Editing a nanobody against a DUF4143 domain-containing protein

The target is a DUF4143 domain-containing protein from Bacteroidota, or possibly one domain of it.

Target sequence: MFRDELATALRAEGRTVNTEVYKWTPFGKRYMDLDVWHNGVNLGGIEAKVGGSRYLPLQKLKDAWLDANGYPVQLVKKPDGW

Starting nanobody, numbered sequentially along the chain: QVQLVESGGGLVQPGGSLRLSCVDSRSLLSLYYKNWYRQAPGKERELVAALSLVGRTKYADSVKGRFTISRDNAKNTVYLQMRDLKPEDTAVYYCNLQSVIPGDGDPWGQGTQVTVSS

Predicted structure:
């Protein structure tokens, strides 16, 4: 739904978008909603949230490590009313 | 900060047409839900048209069939095509973007005046 719509919008801009991607961290595996590439370059991952979902402390820790190690993770949220 | 510039407003006779534009100088429209609002003097601001990430639209009942929201992502521009304009469409029209990125803000333009008068 929201994840798929976001993937569609990114692909329309010429991005390659993979789903169900796992990343290893020293704190455990991190499952990314979307993994984004452009012109053969990895741009990082997206964590997609809907409704009242919260960004959990362990997810934040994993994502901070990934960002520090060359894989930025962008949190995105579906706007209310859609 | 995203900066929005609306244009295309003006004075028009009833039954006329105008095309409003909203240009985002700093960001990619594909990551925003796009809205047009309007506010007449003494009234609350109301949603006129909305466009999702994938082109799904919503319209206020008062404008359905007369107004069309669209986008050109290559030009970072959102449009509102207004046809069959009526005196009650007179208002300041505002472009608004809703980001999917938390804390990014939901920027508004300064507005463009549309006046429908014989």
């Amino acid at each position: 739904m929201f994840r798929d719509e976001l993937a569609t919008a990114l692909r329309a801009e010429g991005r390659t978008v993979n789903t169900e991607v796992y990343k290893w961290t020293p704190f455990g595996k991190r499952y990314m909603d979307l993994d984004v590439w452009h012109n053969g370059v990895n741009l990082g991952g997206i964590e997609a949230k809907v409704g009242g979902s919260r960004y959990l402390p362990l997810q934040k820790l994993k994502d901070a490590w990934l960002d520090a190690n060359g894989y930025p993770v962008q949190l995105v949220k579906k706007p209310d009313g859609w | 900060q995203v900066q929005l510039v609306e244009s295309g407003g003006g004075l028009v006779q009833p039954g006329g047409s105008l095309r409003l534009s909203c240009v985002d100088s700093r960001s990619l429209l594909s990551l925003y839900y796009k809205n047009w609002y309007r506010q007449a003097p003494g009234k609350e601001r109301e949603l006129v048209a909305a466009l999702s990430l994938v082109g799904r639209t919503k319209y206020a009942d008062s404008v359905k069939g007369r107004f069309t929201i669209s986008r050109d992502n290559a030009k970072n521009t959102v449009y509102l095509q207004m046809r069959d304009l009526k005196p009650e469409d007179t208002a300041v029209y505002y472009c608004n973007l809703q980001s999917v990125i938390p804390g990014d803000g939901d920027p508004w333009g300064q507005g463009t005046q549309v006046t429908v008068s014989s």

Every structure here, and every verdict on whether binding rises, falls or holds, is computed rather than measured.

The first candidate carries p.Ser30Pro in the binder's CDR1. The starting design has no reliable pose, so the serine has no contacts to describe. Is predicted binding lower or higher after this edit? Neither; it is essentially the same. The proline rests against Glu13 on the target's helix, but the starting design remains the parent sequence.

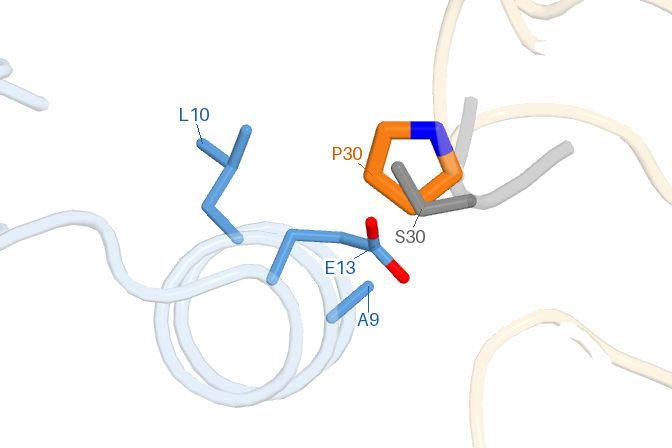
The p.Ser30Pro edit near target Ala9, Leu10 and Glu13, with the old side chain gray, the new one orange and target residues blue. These views use one predicted model apiece and draw its polar contacts as dashes; the text counts only contacts that most of the models share.

In CDR3, the binder's Pro102 likewise has no dependable contacts. What is the predicted outcome of p.Pro102Ile? An improvement, and this candidate becomes the parent sequence. Ile102 packs against target Lys49, Leu75, Val76 and Lys77, and its backbone hydrogen-bonds to that of Leu75. Proline lacks a backbone NH, so replacing it probably helps CDR3 pair with the target's strand while adding a hydrophobic side chain.

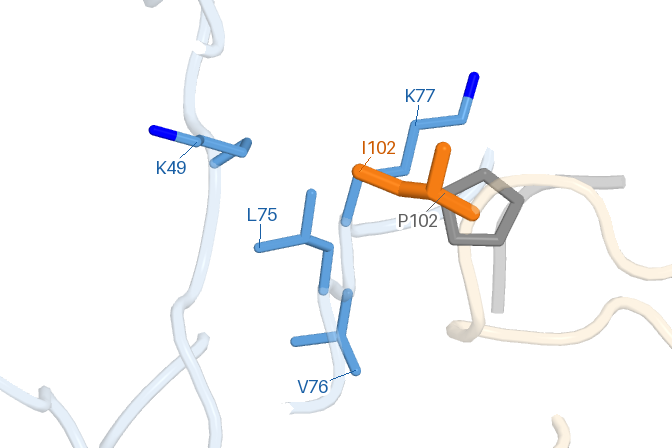
The p.Pro102Ile edit with target Lys49, Leu75, Val76 and Lys77.

Now take p.Ser52Phe in CDR2, where the serine lies against Trp82 in a target loop. Does predicted binding go up, go down or stay flat? Down, by a lot. The candidate has no reliable pose. An aromatic partner for tryptophan sounds attractive, but the ring may be too large for the space.

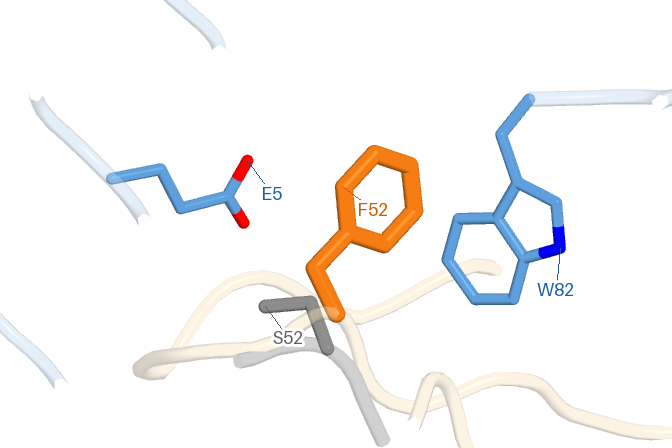
The p.Ser52Phe edit with target Glu5 and Trp82.

The next candidate, p.Ser52Asn, replaces that same serine beside target Trp82. Is predicted binding lower or higher? Higher, and the edit joins the parent sequence. Asn52 keeps the Trp82 contact and also packs against and hydrogen-bonds to target Glu5. Binder Tyr33 gains a hydrogen bond to Glu5 and packing with Glu5 and Phe2, while binder Arg56 loses its salt bridge to Glu5 and Ser30 leaves target Ala9. A small, neutral amide seems to organize a better set of partners around the glutamate.

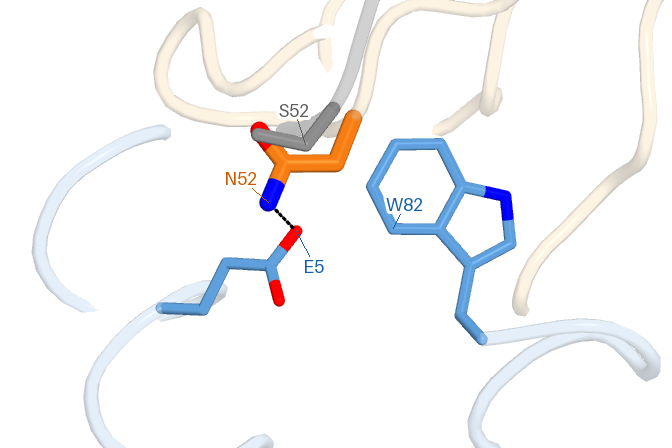
The p.Ser52Asn edit with target Glu5 and Trp82.

In this parent sequence, binder Ser30 touches target Glu13 and hydrogen-bonds to it. What does p.Ser30Pro do to predicted binding now? There is no meaningful shift, and the serine stays. Proline keeps the packing without the hydrogen bond, which suggests that this bond contributes little.

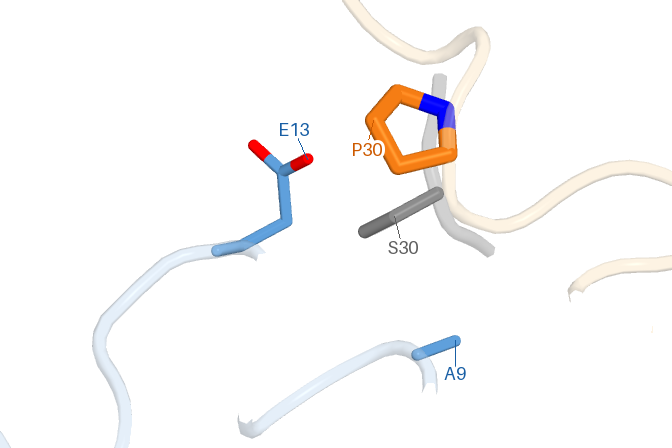
The p.Ser30Pro edit with target Ala9 and Glu13.

Consider p.Val54Asp in CDR2, where the valine leans on Glu5 and Thr8 of the target's helix. Up, down or flat for predicted binding? Sharply down, so the valine stays. Asp54 touches the same residues but puts a negative charge beside Glu5. Binder Tyr33 and Asn52 lose their packing on Glu5, and Leu53 loses its backbone hydrogen bond to it. Charge repulsion is the likely cause, and the return of binder Arg56's salt bridge does not make up for it.

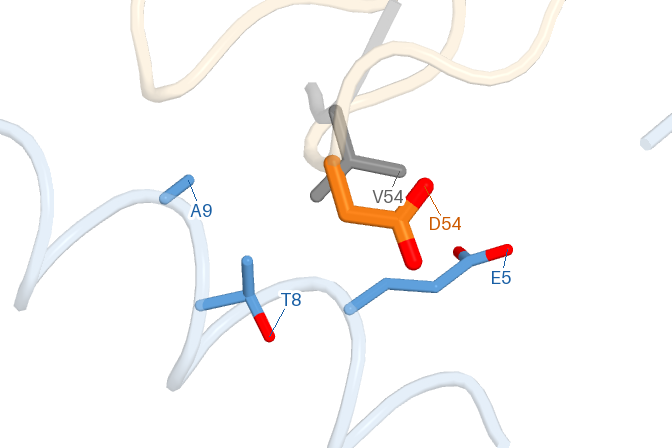
The p.Val54Asp edit with target Glu5, Thr8 and Ala9.

Next comes p.Leu31Ile/p.Leu53Arg. In CDR1, Leu31 only grazes target Leu6 and Leu10; in CDR2, Leu53 packs against target Glu5, Leu6 and Ala9, with a backbone hydrogen bond to Glu5. Is predicted binding lower or higher? Much lower, with no credible pose, and both edits are dropped. Arginine may suit that largely nonpolar patch poorly, but the two edits' effects cannot be separated.

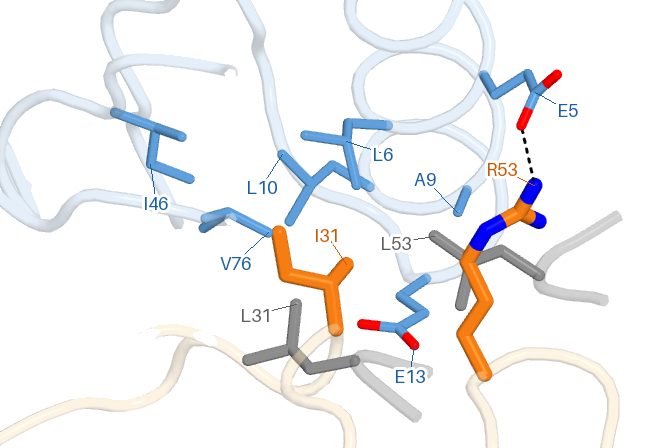
The p.Leu31Ile/p.Leu53Arg edits with target residues including Glu5, Leu6, Ala9 and Leu10.

Binder Asn52 hydrogen-bonds to target Glu5 and packs against both Glu5 and Trp82. What is the predicted outcome of p.Asn52Asp? A reduction, so asparagine stays. Asp52 still touches Trp82, but it trades the hydrogen bond for a like charge near Glu5. Binder Arg56 gains a salt bridge to Glu5 and Gln98 a hydrogen bond to Trp82, while binder Tyr33, Leu53 and Val100 lose packing on target Glu5, Ala9 and Pro79, respectively. Since the two side chains are nearly the same shape, charge and the missing donor are the likely explanation.

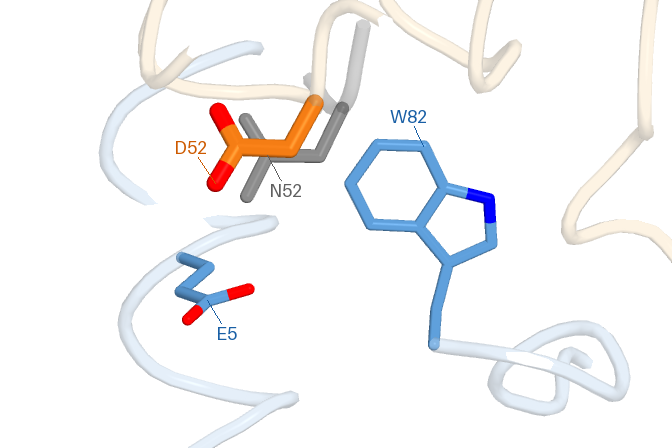
The p.Asn52Asp edit with target Glu5 and Trp82.

In CDR1, Tyr33 packs against target Phe2, Glu5, Pro79 and Trp82 and hydrogen-bonds to Glu5. Does p.Tyr33His send predicted binding up, down or nowhere? Far down, and no dependable pose remains. Histidine is shorter and more polar, and probably cannot both fill this space and reach the glutamate.

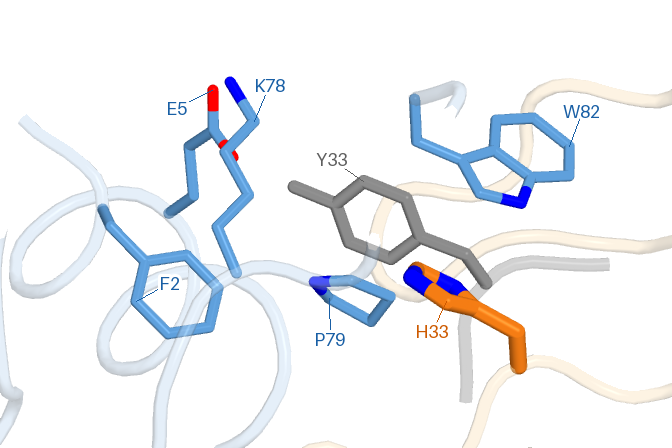
The p.Tyr33His edit with target Phe2, Glu5, Lys78, Pro79 and Trp82.

What about a larger ring at this tyrosine, which bridges the target's helix and loop: is predicted binding lower or higher after p.Tyr33Trp? Much lower, again without a reliable pose, so tyrosine stays. Taken with the histidine result, this suggests that being aromatic is not enough, and that the site depends on tyrosine's dimensions, its hydroxyl or both.

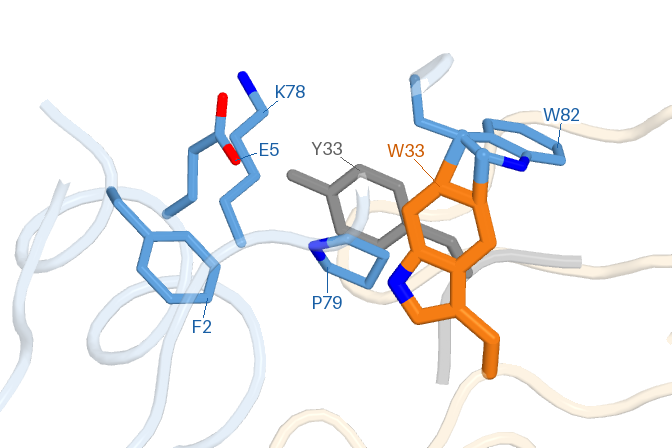
The p.Tyr33Trp edit with target Phe2, Glu5, Lys78, Pro79 and Trp82.

Another candidate carries p.Val54Asn/p.Val100Trp. Binder Val54 sits against target Glu5 and Thr8; Val100, in CDR3, packs against target Phe2, Val76 and Pro79 and shares a backbone hydrogen bond with Lys77. What is the predicted outcome? A large reduction, with no convincing pose, and neither edit is kept. Tryptophan could overfill the valine's space, or asparagine could spoil the helix contact; this pair cannot tell us which.

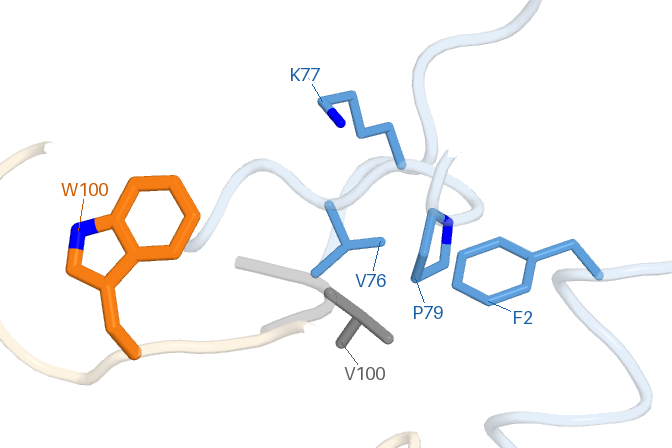
The p.Val100Trp edit, laid onto the earlier design's pose, with target Phe2, Val76, Lys77 and Pro79.

Now try p.Leu28Ser/p.Gln98Glu. Leu28 in CDR1 makes no consistent contact with the target, while Gln98 in CDR3 rests on target Pro79. Up, down or flat in the prediction? Up, and both edits enter the parent sequence. Ser28 hydrogen-bonds to target Glu13, and Glu98 keeps the Pro79 contact. The new bond is a plausible reason, but neither edit is tested alone, so the credit belongs to the pair.

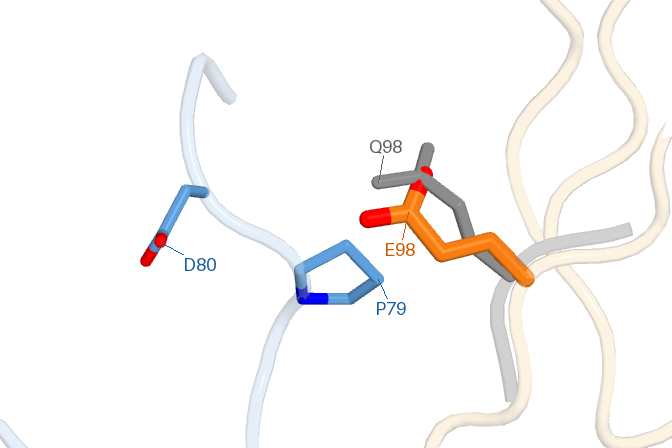
The p.Gln98Glu edit with target Pro79 and Asp80.

Asp104 in CDR3 has no lasting contact with the target. Is predicted binding lower or higher after p.Asp104Glu? Neither, and the parent sequence is unchanged. The glutamate finds no steady partner either, so lengthening the side chain at the same charge probably has little to act on.

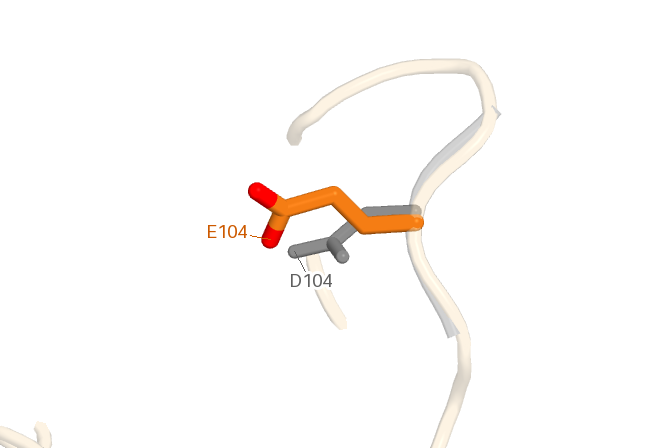
The p.Asp104Glu edit, with no target residue close enough to be drawn.

Also in CDR3, Ile101 only brushes Gln74, Leu75 and Val76 on the target's strand. What is the predicted outcome of p.Ile101Val? No meaningful shift, and isoleucine stays. Valine skims the same residues, suggesting that the methyl group it lacks was doing little.

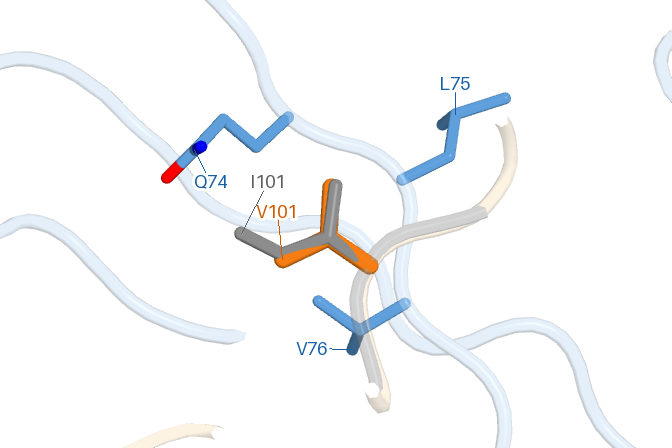
The p.Ile101Val edit with target Gln74, Leu75 and Val76.

In CDR2, Thr57 makes only glancing contact with target Trp82. With p.Thr57Val, is predicted binding up, down or flat? Flat, so the edit is not carried forward. The similarly shaped valine is just as peripheral. Binder Leu31 gains packing on target Leu10, without evident benefit.

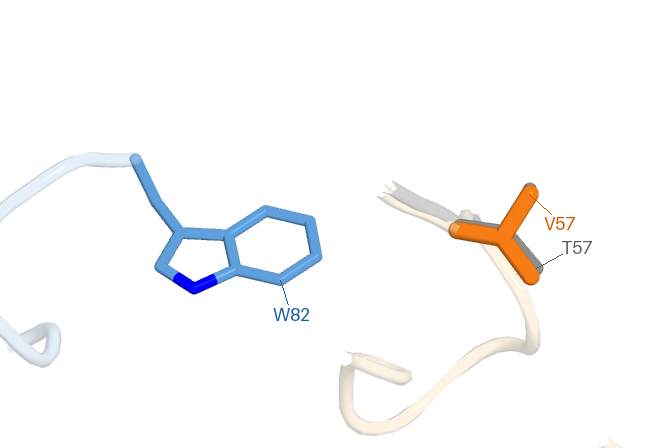
The p.Thr57Val edit with target Trp82.

Take p.Ser30Pro/p.Asp104Glu together. Binder Ser30 now simply packs against target Glu13, and Asp104 still has no steady partner. Is predicted binding lower or higher? Essentially the same, and the parent sequence stands. Pro30 preserves the packing and Glu104 stays unengaged, in keeping with how each edit behaves alone.

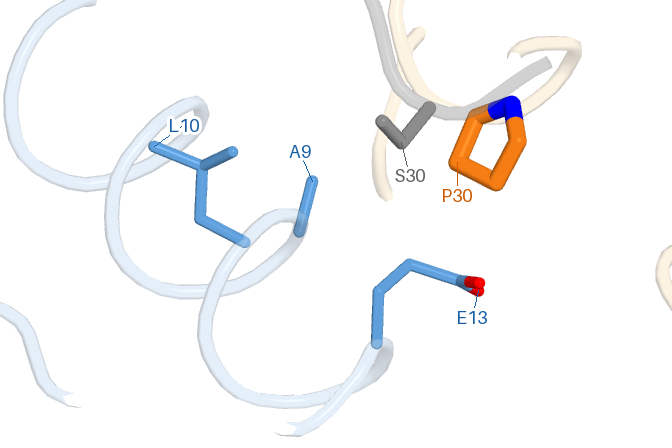
The p.Ser30Pro edit with target Ala9, Leu10 and Glu13.

Return to binder Leu53, which lies against target Glu5, Leu6 and Ala9 and hydrogen-bonds to Glu5 through its backbone. What is the predicted outcome of p.Leu53Phe? A large reduction, so leucine stays. Phe53 keeps that packing and adds target Phe2, but the backbone bond is gone. Binder Tyr33 also loses its hydrogen bond to Glu5, and both it and Asn52 stop packing there. The bigger ring seems to buy its extra contact by disrupting the arrangement around Glu5.

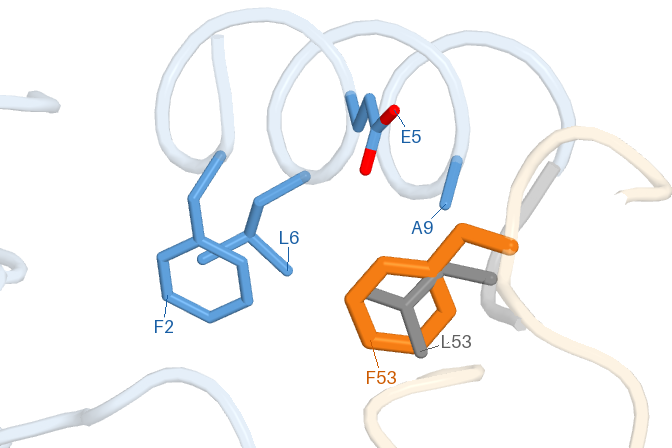
The p.Leu53Phe edit with target Phe2, Glu5, Leu6 and Ala9.

And p.Asn52His, replacing the binder's asparagine that touches target Trp82 and hydrogen-bonds to Glu5: up, down or flat in the prediction? Steeply down, with no trustworthy pose, and the edit is dropped. Histidine can donate a hydrogen bond, but like phenylalanine it brings a ring to a position that seems to have room only for something smaller.

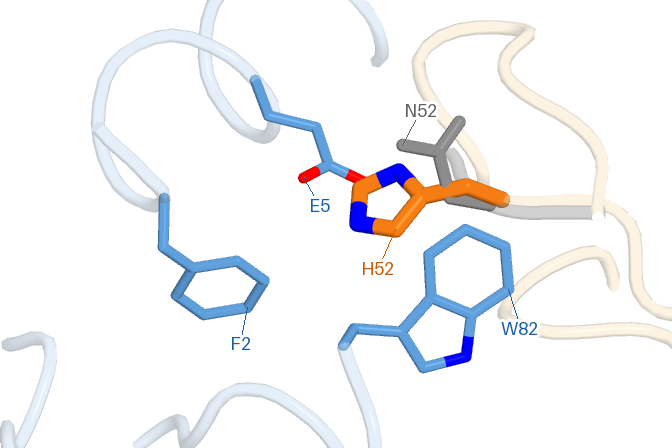
The p.Asn52His edit, laid onto the earlier design's pose, with target Phe2, Glu5 and Trp82.

The best design overall is therefore p.Leu28Ser/p.Ser52Asn/p.Gln98Glu/p.Pro102Ile. It is predicted to bind far better than the starting nanobody, although its modelled interface is only moderately confident.

Final sequence: QVQLVESGGGLVQPGGSLRLSCVDSRSSLSLYYKNWYRQAPGKERELVAALNLVGRTKYADSVKGRFTISRDNAKNTVYLQMRDLKPEDTAVYYCNLESVIIGDGDPWGQGTQVTVSS

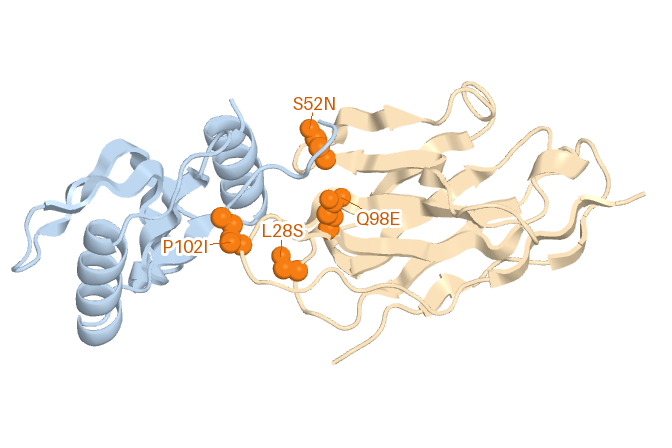
The whole final complex, with the target pale blue, the binder pale orange and the side chains that differ from the start as orange spheres.

So what does this target want from a binder? Around Glu5 on its helix, the predictions favor neutral hydrogen-bond donors that fit closely: tyrosine at binder position 33, asparagine at 52 and the backbone of leucine at 53, with valine alongside at 54. Tyr33 and Asn52 also reach Trp82 in the target's loop. Binder Ala50 and Lys58 touch that tryptophan too, and Lys58 hydrogen-bonds to the backbone of target Gly81, though neither position was varied.

Along the target's stretch from Leu75 to Pro79, the predictions favor a CDR3 that pairs backbone to backbone and offers branched hydrophobic side chains, with isoleucine in place of proline at 102 and valine retained at 100. Binder Ser28, bonded to target Glu13, and Glu98, against target Pro79, are favored as a pair. Binder positions 30, 57, 101 and 104 tolerate the edits tried, with no predicted gain.

The predictions argue against a negative charge at binder position 52 or 54, against rings at 52 or 53, and against exchanging Tyr33 for histidine or tryptophan. An added contact appears to be worth little if it unsettles the hydrogen bonds and packing around the target's Glu5.